Designing a minibinder against a DUF218 domain-containing protein

How does a small protein hold on to a surface where long, flexible lysines and arginines lie beside exposed leucines? Charged groups need partners to replace the water they give up, while hydrocarbon needs close-fitting cover. This is the problem posed by a largely helical site on the target, a DUF218 domain-containing protein from Candidatus Komeilibacteria.

Target sequence: MIKYRNALVIFGGGLSRDKSGEWHTTNFDEGDNHGVLGDRLRVLAGRSLLTDDPDQLVVVLGGLGQLAGTGAPPVSEVLKKELIDLGVPRRQIITEKKSGTTYQQLQELKKIIRSRTLVDLLLITNAFHVKRVKMMIRLDPVLQRLLLNGKMKVRSAEDVLIQKDSRWKKKIRAAYSTKFMKERIKKEEEGVRQLRSGKYLLK

Starting binder, 83 residues: MKEIKLTPKQIKNLIEDLKEDKEQPGQEDDPKFEEFYKKAIKILEEKAKEGKTLPVYVNEDGSFSNDKGVGEDANYFAYSPAK

The two are predicted to dock like this:
């Protein structure tokens, strides 16, 4: 009998390279090549949600994407390394390294859900990204059903961290008031408008 | 446009989804935004109490509406300030 499992799913986004040449997830005050900020929060939120269940899986999504040709590793490999550094057992981490976009991350996630017989999924991204992820889920009949049946939930890393430790609230609110974040939010609204046109998801 | 039927449990899950959308950081203080979510949640809570399935339509943009209509009053699933 196949054992059903709960999964934490982390969308990979942006990476920064430090002065020693090592790639890491971004903070709010670090830009990547394409303005994706705050990926570190996704890792921290995922770690904070890890339970004592040895069968809980942590699925980390993201290939090269817009960083192709820069020497960057797949985003999911950086996420995996950072989760291991925070004490997540390596055997519980599944990487997905083929995707270059959020849409492709969701398509690869469907394959992992099927192959690993995942039952309950909690998807983690940044708050500015949640709206577009949920719209993509609602447009996909398989993912839509999981969401409607309560088997899939999308949470922001920001919300998770604030709920776990209220000291995050002031820091996160300040970050979202910056010019960089206001511009990022505008870009997310444009992506939502493109989804509403149907041109990118129905082809 | 495809019709689907939501069970009372699915309506409750959708209500929770809408409450999280309302609470995300970076949300606007737009009065129409707040009014939309209050109205949508109230209607869905009433429908869940009826214990019947709720027919909804899936629009091309992934929004769900309560009939074949268009516009904000027909849509309880995603606020759009472009209107």
């Amino acid at each position: 009998m196949i054992k059903y499992r709960n999964a934490l799913v982390i969308f990979g986004g942006g990476l920064s390279r430090d002065k020693s040449g090592e790639w890491h997830t971004t903070n709010f005050d670090e830009g990547d090549n394409h303005g994706v900020l705050g990926d570190r929060l996704r890792v921290l939120a995922g770690r904070s949600l890890l339970t004592d269940d040895p069968d809980q899986l942590v699925v980390v999504l993201g290939g090269l994407g817009q960083l192709a040709g820069t020497g960057a590793p797949p985003v999911s490999e950086v996420l995996k390394k950072e989760l291991i550094d925070l004490g997540v057992p390596r055997r519980q981490i599944i990487t997905e390294k083929k995707s270059g976009t959020t849409y492709q991350q969701l398509q690869e996630l469907k394959k992992i859900i099927r192959s690993r017989t995942l039952v309950d999924l909690l998807l983690i991204t940044n708050a500015f990204h949640v709206k577009r992820v949920k719209m993509m889920i609602r447009l996909d009949p398989v993912l839509q059903r999981l969401l409607l049946n309560g088997k899939m939930k999308v949470r922001s890393a920001e919300d998770v961290l604030i709920q776990k430790d209220s000291r995050w609230k002031k820091k996160i609110r300040a970050a979202y008031s910056t010019k960089f974040m206001k511009e990022r939010i505008k870009k997310e609204e444009e992506g939502v408008r493109q989804l509403r046109s149907g041109k990118y998801l129905l082809k | 446009m495809k019709e689907i039927k939501l069970t009372p449990k699915q309506i409750k899950n959708l209500i929770e989804d809408l409450k999280e959308d309302k609470e995300q950081p970076g949300q606007e203080d737009d009065p129409k935004f707040e009014e939309f979510y209050k109205k949508a949640i109230k209607i869905l809570e009433e429908k869940a109490k009826e214990g019947k399935t709720l027919p909804v339509y899936v629009n091309e943009d992934g929004s769900f509406s309560n009939d074949k209509g268009v516009g904000e009053d027909a849509n309880y699933f995603a606020y759009s300030p472009a209107k």

All structures and binding changes here are computed predictions for each mutant's interface, and none is measured. Each mutant is made from, and compared with, the current lead, meaning the best design so far.

1. Problem: Is Ser80→Asp bad news for predicted binding? Solution: Yes, predicted binding suffers badly, and the starting design remains the current lead. Ser80, in a binder loop, has no stable target partner, and aspartate only grazes target Arg196. The backbone hydrogen bond between binder Tyr79 and target Lys131 also disappears, though that need not be the cause. The new charge may cost more to accommodate than so slight a contact repays.

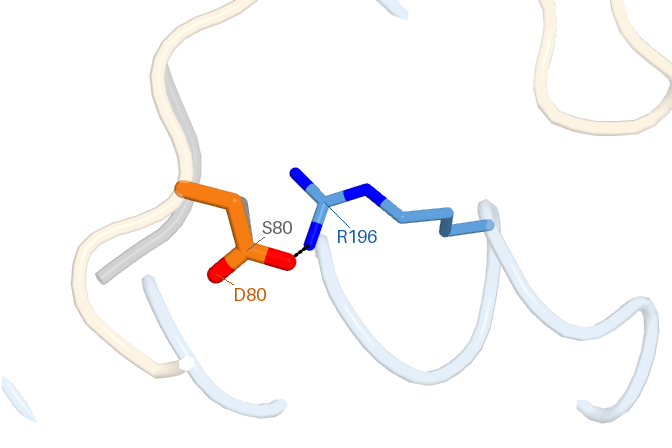
Ser80→Asp near target Arg196, with the old side chain gray, the new one orange and target residues blue. In every panel, a dashed line is a polar contact in that particular model; some don't hold up in repeat predictions, and the text doesn't count them.

2. Problem: Does Asp21→Ile improve modelled affinity? Solution: No, modelled affinity drops sharply. Asp21, on the binder's first helix, forms a salt bridge with target Lys134. Isoleucine has no charge to offer the lysine, and the mutant cannot be placed reliably on the target, which suggests that this pairing helps anchor the helix.

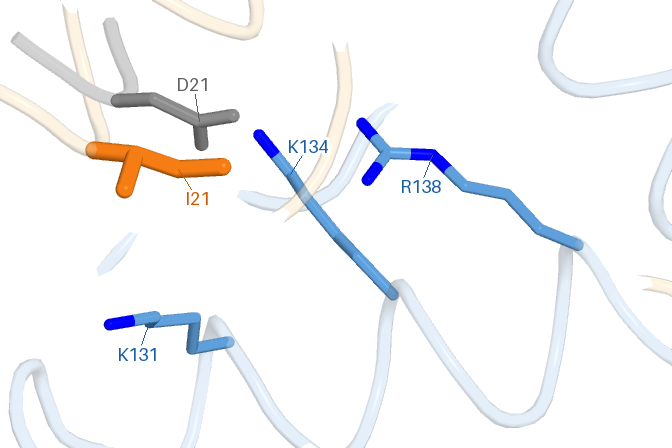
Asp21→Ile with target Lys131, Lys134 and Arg138.

3. Problem: Is the Asp17→Tyr mutant expected to bind worse? Solution: Yes, it is predicted to be far worse. Binder Asp17, a helical turn from Asp21, rests against target Lys134 and makes salt bridges to it and to target Arg138. With tyrosine, no trustworthy bound arrangement emerges. A bulky, neutral ring probably cannot replace a compact acid between these positive groups.

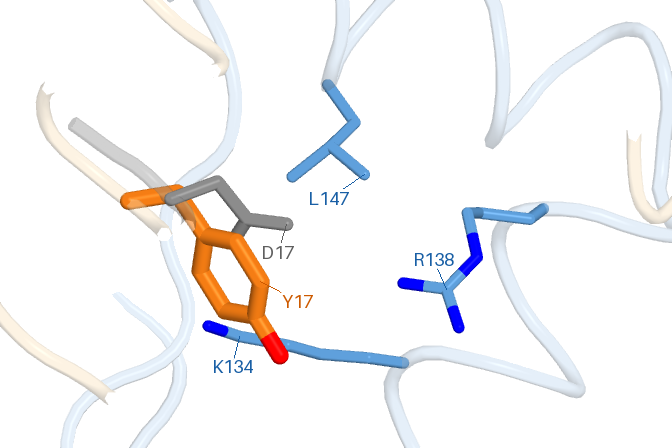
Asp17→Tyr laid onto the earlier design's pose, with target Lys134, Arg138 and Leu147.

4. Problem: Does Tyr79→Asp spell trouble for computed binding? Solution: Yes, computed binding suffers. Tyr79, in a binder loop, makes a backbone hydrogen bond to target Lys131, whereas aspartate finds no lasting contact. The binder shifts, bringing its Phe33 against target Arg193. A backbone bond does not require tyrosine, so the harm may come indirectly, through how the loop sits.

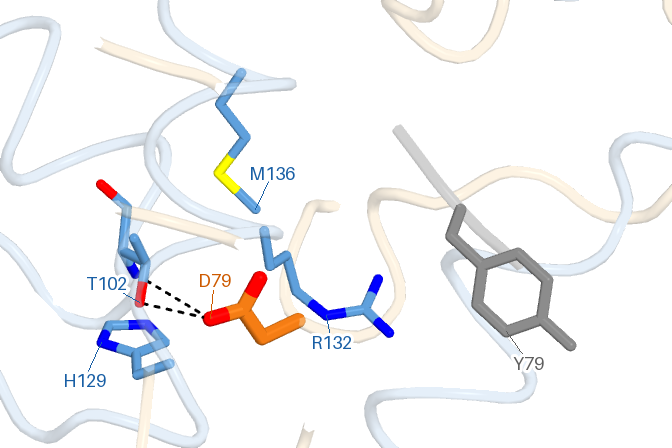
Tyr79→Asp, with the old binder laid onto the new pose, and target Thr102, His129, Arg132 and Met136.

5. Problem: Can Asn13→Glu raise predicted affinity? Solution: No, predicted affinity falls steeply. Asn13, on the binder's first helix, hydrogen-bonds to the backbone of target Leu148, and the mutant's placement is uncertain. Glutamate is longer and lacks the amide's ability to donate a hydrogen bond, either of which could spoil the fit.

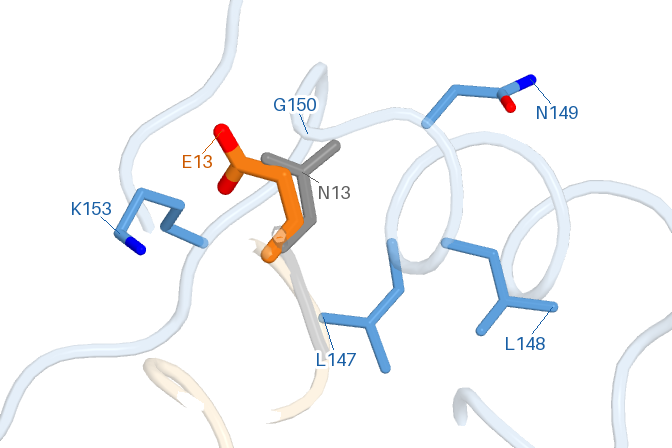
Asn13→Glu with target Leu147, Leu148, Asn149, Gly150 and Lys153.

6. Problem: Will the Leu6→Ser mutant bind worse in the prediction? Solution: Yes, its expected binding is much weaker. Leu6, on the binder's first strand, lies against target Leu148. Small, polar serine leaves no convincing complex, plausibly because it cannot give that leucine the same hydrophobic cover.

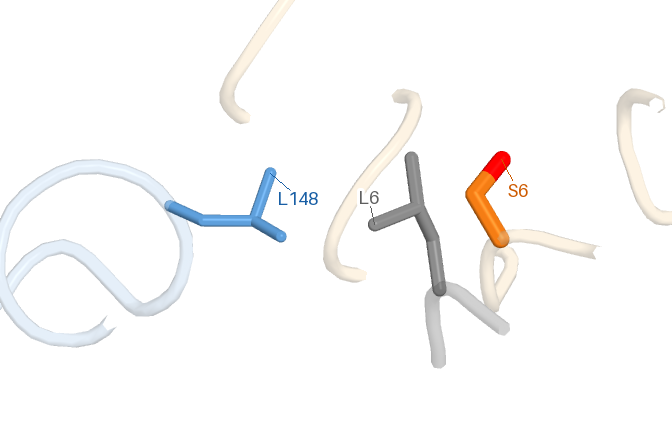
Leu6→Ser with target Leu148.

7. Problem: Is Asp21→Leu bad for modelled binding? Solution: Yes, modelled binding suffers heavily. The salt bridge from the binder's first helix to target Lys134 is removed, and the docking becomes unreliable. Leucine suits a helix better than isoleucine does, yet both fare poorly, pointing to the missing charge as their shared fault.

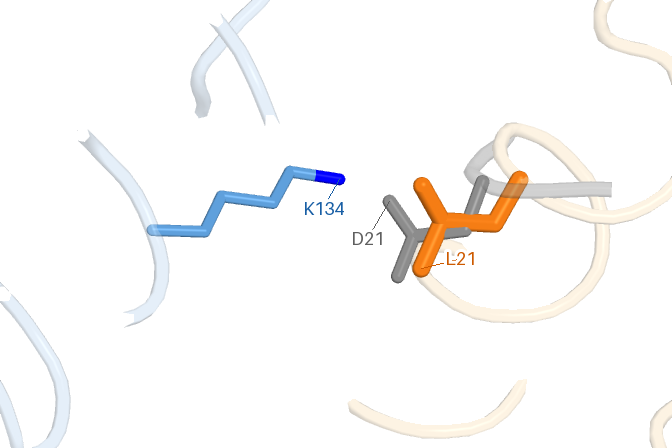
Asp21→Leu laid onto the earlier design's pose, with target Lys134.

8. Problem: Does Phe77→Tyr improve computed affinity? Solution: Yes, computed affinity improves, and this mutant becomes the current lead. Phe77, in a binder loop, just brushes target Arg138. Tyrosine adds a hydroxyl but makes no persistent target contact, and the backbone hydrogen bond between binder Tyr79 and target Lys131 is lost. That bond therefore seems dispensable. The contacts do not explain the gain.

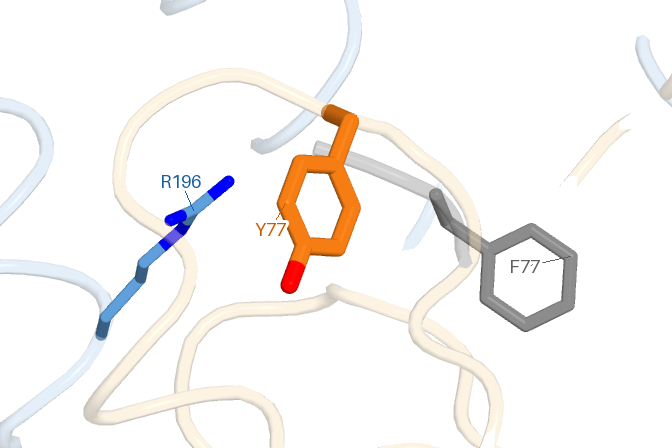
Phe77→Tyr, with the old binder laid onto the new pose, and target Arg196.

9. Problem: Is the Glu35→Lys mutant predicted to bind worse? Solution: No, it is predicted to bind better, so Lys35 joins Tyr77 in the current lead. Neither the old nor the new side chain, on the binder's second helix, consistently reaches the target. Reversing the charge might alter interactions within the binder, but no direct contact accounts for the result.

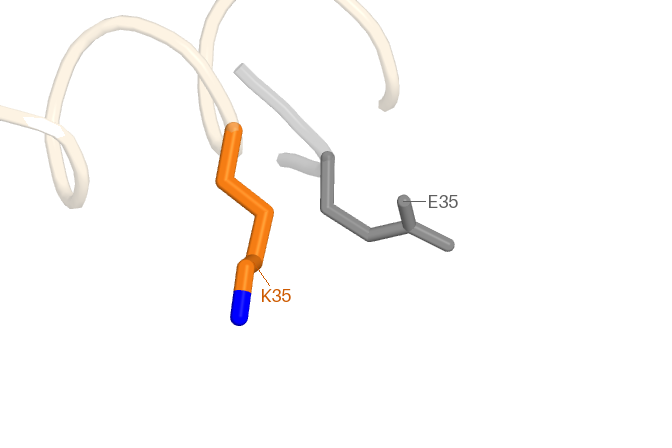
Glu35→Lys, with no target residue close enough to be drawn.

10. Problem: Is Glu60→Arg bad news for expected binding? Solution: No, the prediction is about neutral, and Glu60 stays. This binder loop residue skims target Leu139, Leu195 and Arg196. The longer arginine also reaches target Ser197 and Gly198, just as lightly. Such glancing contacts seem to tolerate either charge.

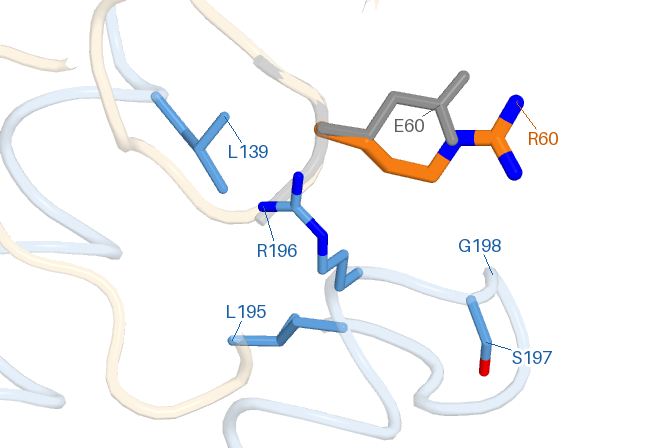
Glu60→Arg with target Leu139, Leu195, Arg196, Ser197 and Gly198.

11. Problem: Does Gln24→Met strengthen predicted affinity? Solution: No, predicted affinity is steady, and the substitution is not kept. Gln24, in a binder loop, lightly touches target Ala127, Val130 and Ser156. Methionine settles more closely against the same residues, as a flexible, nonpolar chain can, but the added packing brings no evident net benefit.

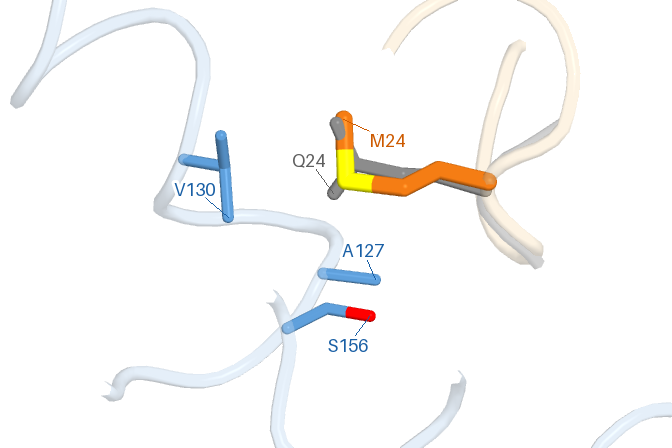
Gln24→Met with target Ala127, Val130 and Ser156.

12. Problem: Should we expect the Asp17→Lys mutant to bind worse? Solution: Yes, its computed binding is far worse. In the current lead, Asp17 on the first helix pairs with target Lys134. Lysine would set positive against positive, and no dependable complex is found. Together with the tyrosine result, this suggests that the position needs an acid.

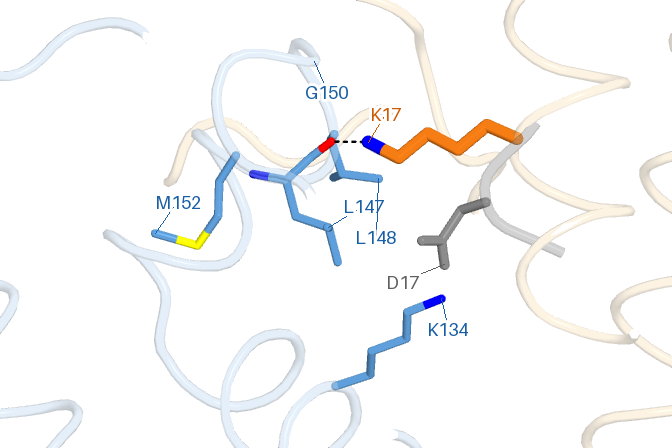
Asp17→Lys with target Lys134, Leu147, Leu148, Gly150 and Met152.

13. Problem: Does Leu6→Phe hurt modelled binding? Solution: Yes, modelled binding suffers greatly. Leucine on the binder's first strand nestles against target Leu148, while the phenylalanine mutant has no well-defined placement. Since both a small polar group and a large aromatic ring do poorly here, shape appears to matter along with hydrophobicity.

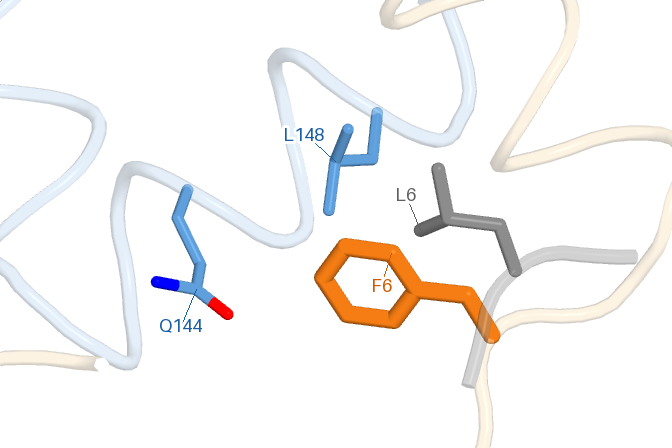
Leu6→Phe with target Gln144 and Leu148.

14. Problem: Can Asp29→Asn improve expected affinity? Solution: No, expected affinity holds about level, and Asp29 stays. The acid, in a binder loop, makes only marginal contact with target Arg173, and the neutral amide has no regular partner. Elsewhere, binder Ser80 gains a hydrogen bond to target Arg196. These changes may be minor or may offset each other.

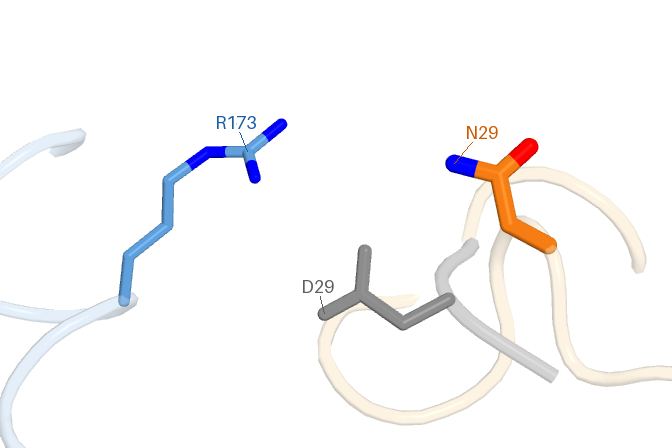
Asp29→Asn with target Arg173.

15. Problem: Will the Phe64→Arg mutant bind worse as modelled? Solution: Yes, it is predicted to be much worse. Phe64, on the binder's third strand, presses against target Arg138 and Gln144 in the current lead. With arginine, the binder's position is in doubt. Losing the flat ring and placing a positive charge near target Arg138 are both plausible causes.

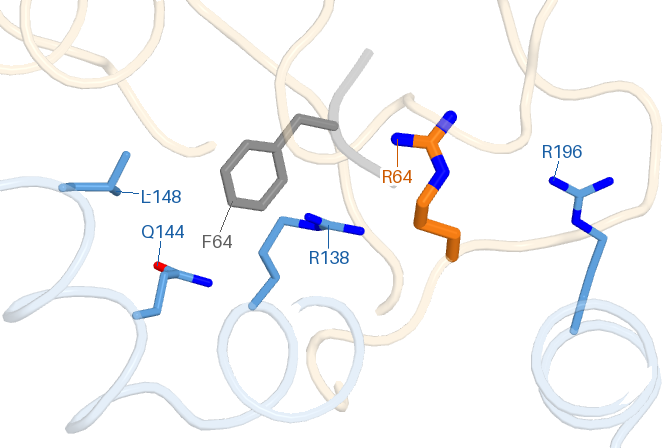
Phe64→Arg laid onto the earlier design's pose, with target Arg138, Gln144, Leu148 and Arg196.

16. Problem: Is Gln10→Tyr bad news for computed binding? Solution: Yes, computed binding suffers severely. Gln10, on the binder's first helix, leans on target Leu148 and hydrogen-bonds to target Asn149. Tyrosine yields no reliable arrangement, perhaps because its rigid ring cannot combine packing and hydrogen bonding in the space that slender glutamine occupies.

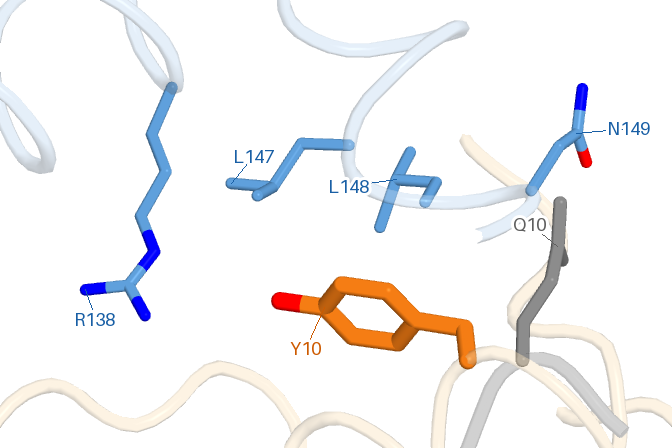
Gln10→Tyr with target Arg138, Leu147, Leu148 and Asn149.

17. Problem: Does Tyr37→Phe improve predicted affinity? Solution: Yes, predicted affinity rises, and Phe37 is carried into the current lead. Neither ring, on the binder's second helix, keeps contact with the target. However, binder Pro25 moves from target Ile172 onto Asp159 and Ile162, while binder Lys32 comes near the like charge of target Arg193. Removing the hydroxyl may adjust the binder's own packing, although these mixed changes leave the reason for the gain unclear.

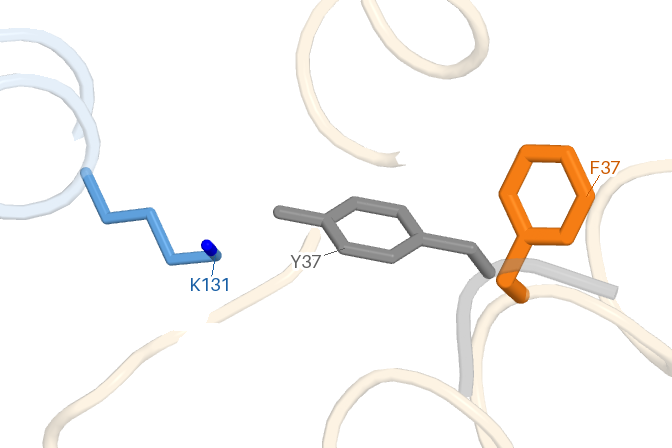
Tyr37→Phe with target Lys131.

18. Problem: Is the Glu16→Thr mutant expected to bind worse? Solution: No, it is predicted to bind about equally, and the current lead is unchanged. Glu16, on the binder's first helix, forms a salt bridge with target Lys153, which the shorter, neutral threonine scarcely reaches. Binder Glu20 also pairs with that lysine in the current lead and may cover the loss.

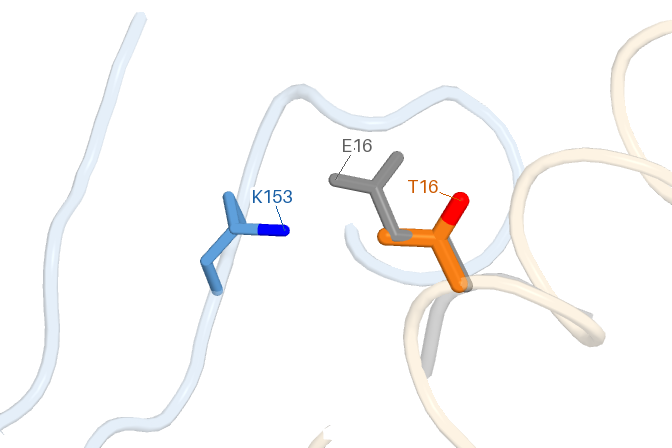
Glu16→Thr with target Lys153.

The best design overall carries Glu35→Lys + Tyr37→Phe + Phe77→Tyr. It is predicted to bind far better than the starting design, and its interface is modelled with confidence.

Final binder: MKEIKLTPKQIKNLIEDLKEDKEQPGQEDDPKFEKFFKKAIKILEEKAKEGKTLPVYVNEDGSFSNDKGVGEDANYYAYSPAK

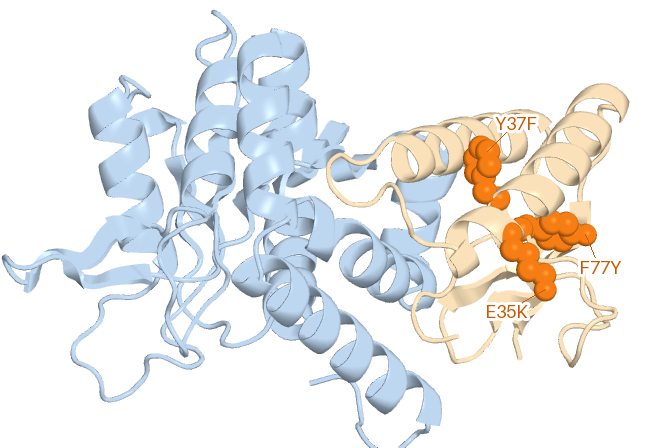
The whole final complex, with the target pale blue, the binder pale orange and the side chains that differ from the start as orange spheres.

What does this target want from a binder? The predictions favor acids at binder positions 17 and 21, facing target Lys134. Around target Leu148 and Asn149, they favor a medium-sized aliphatic chain at binder position 6 and hydrogen-bonding amides at 10 and 13. Against target Arg138 and Gln144, they favor the aromatic ring of binder Phe64. In the final model, the binder's loop from Ala78 to Ala82 adds packing across target Lys131, Met135, Arg138, Val192 and Arg196.

The predictions argue against removing the acids at binder positions 17 and 21, placing bulky rings at 6 or 10, shrinking Leu6 to serine, adding an acid at 13, 79 or 80, or putting arginine at 64. Binder positions 16, 24, 29 and 60 tolerate the substitutions tried. Overall, the predictions favor leaving the central contacts intact and using Lys35, Phe37 and Tyr77 in the binder, none of which holds a steady contact with the target.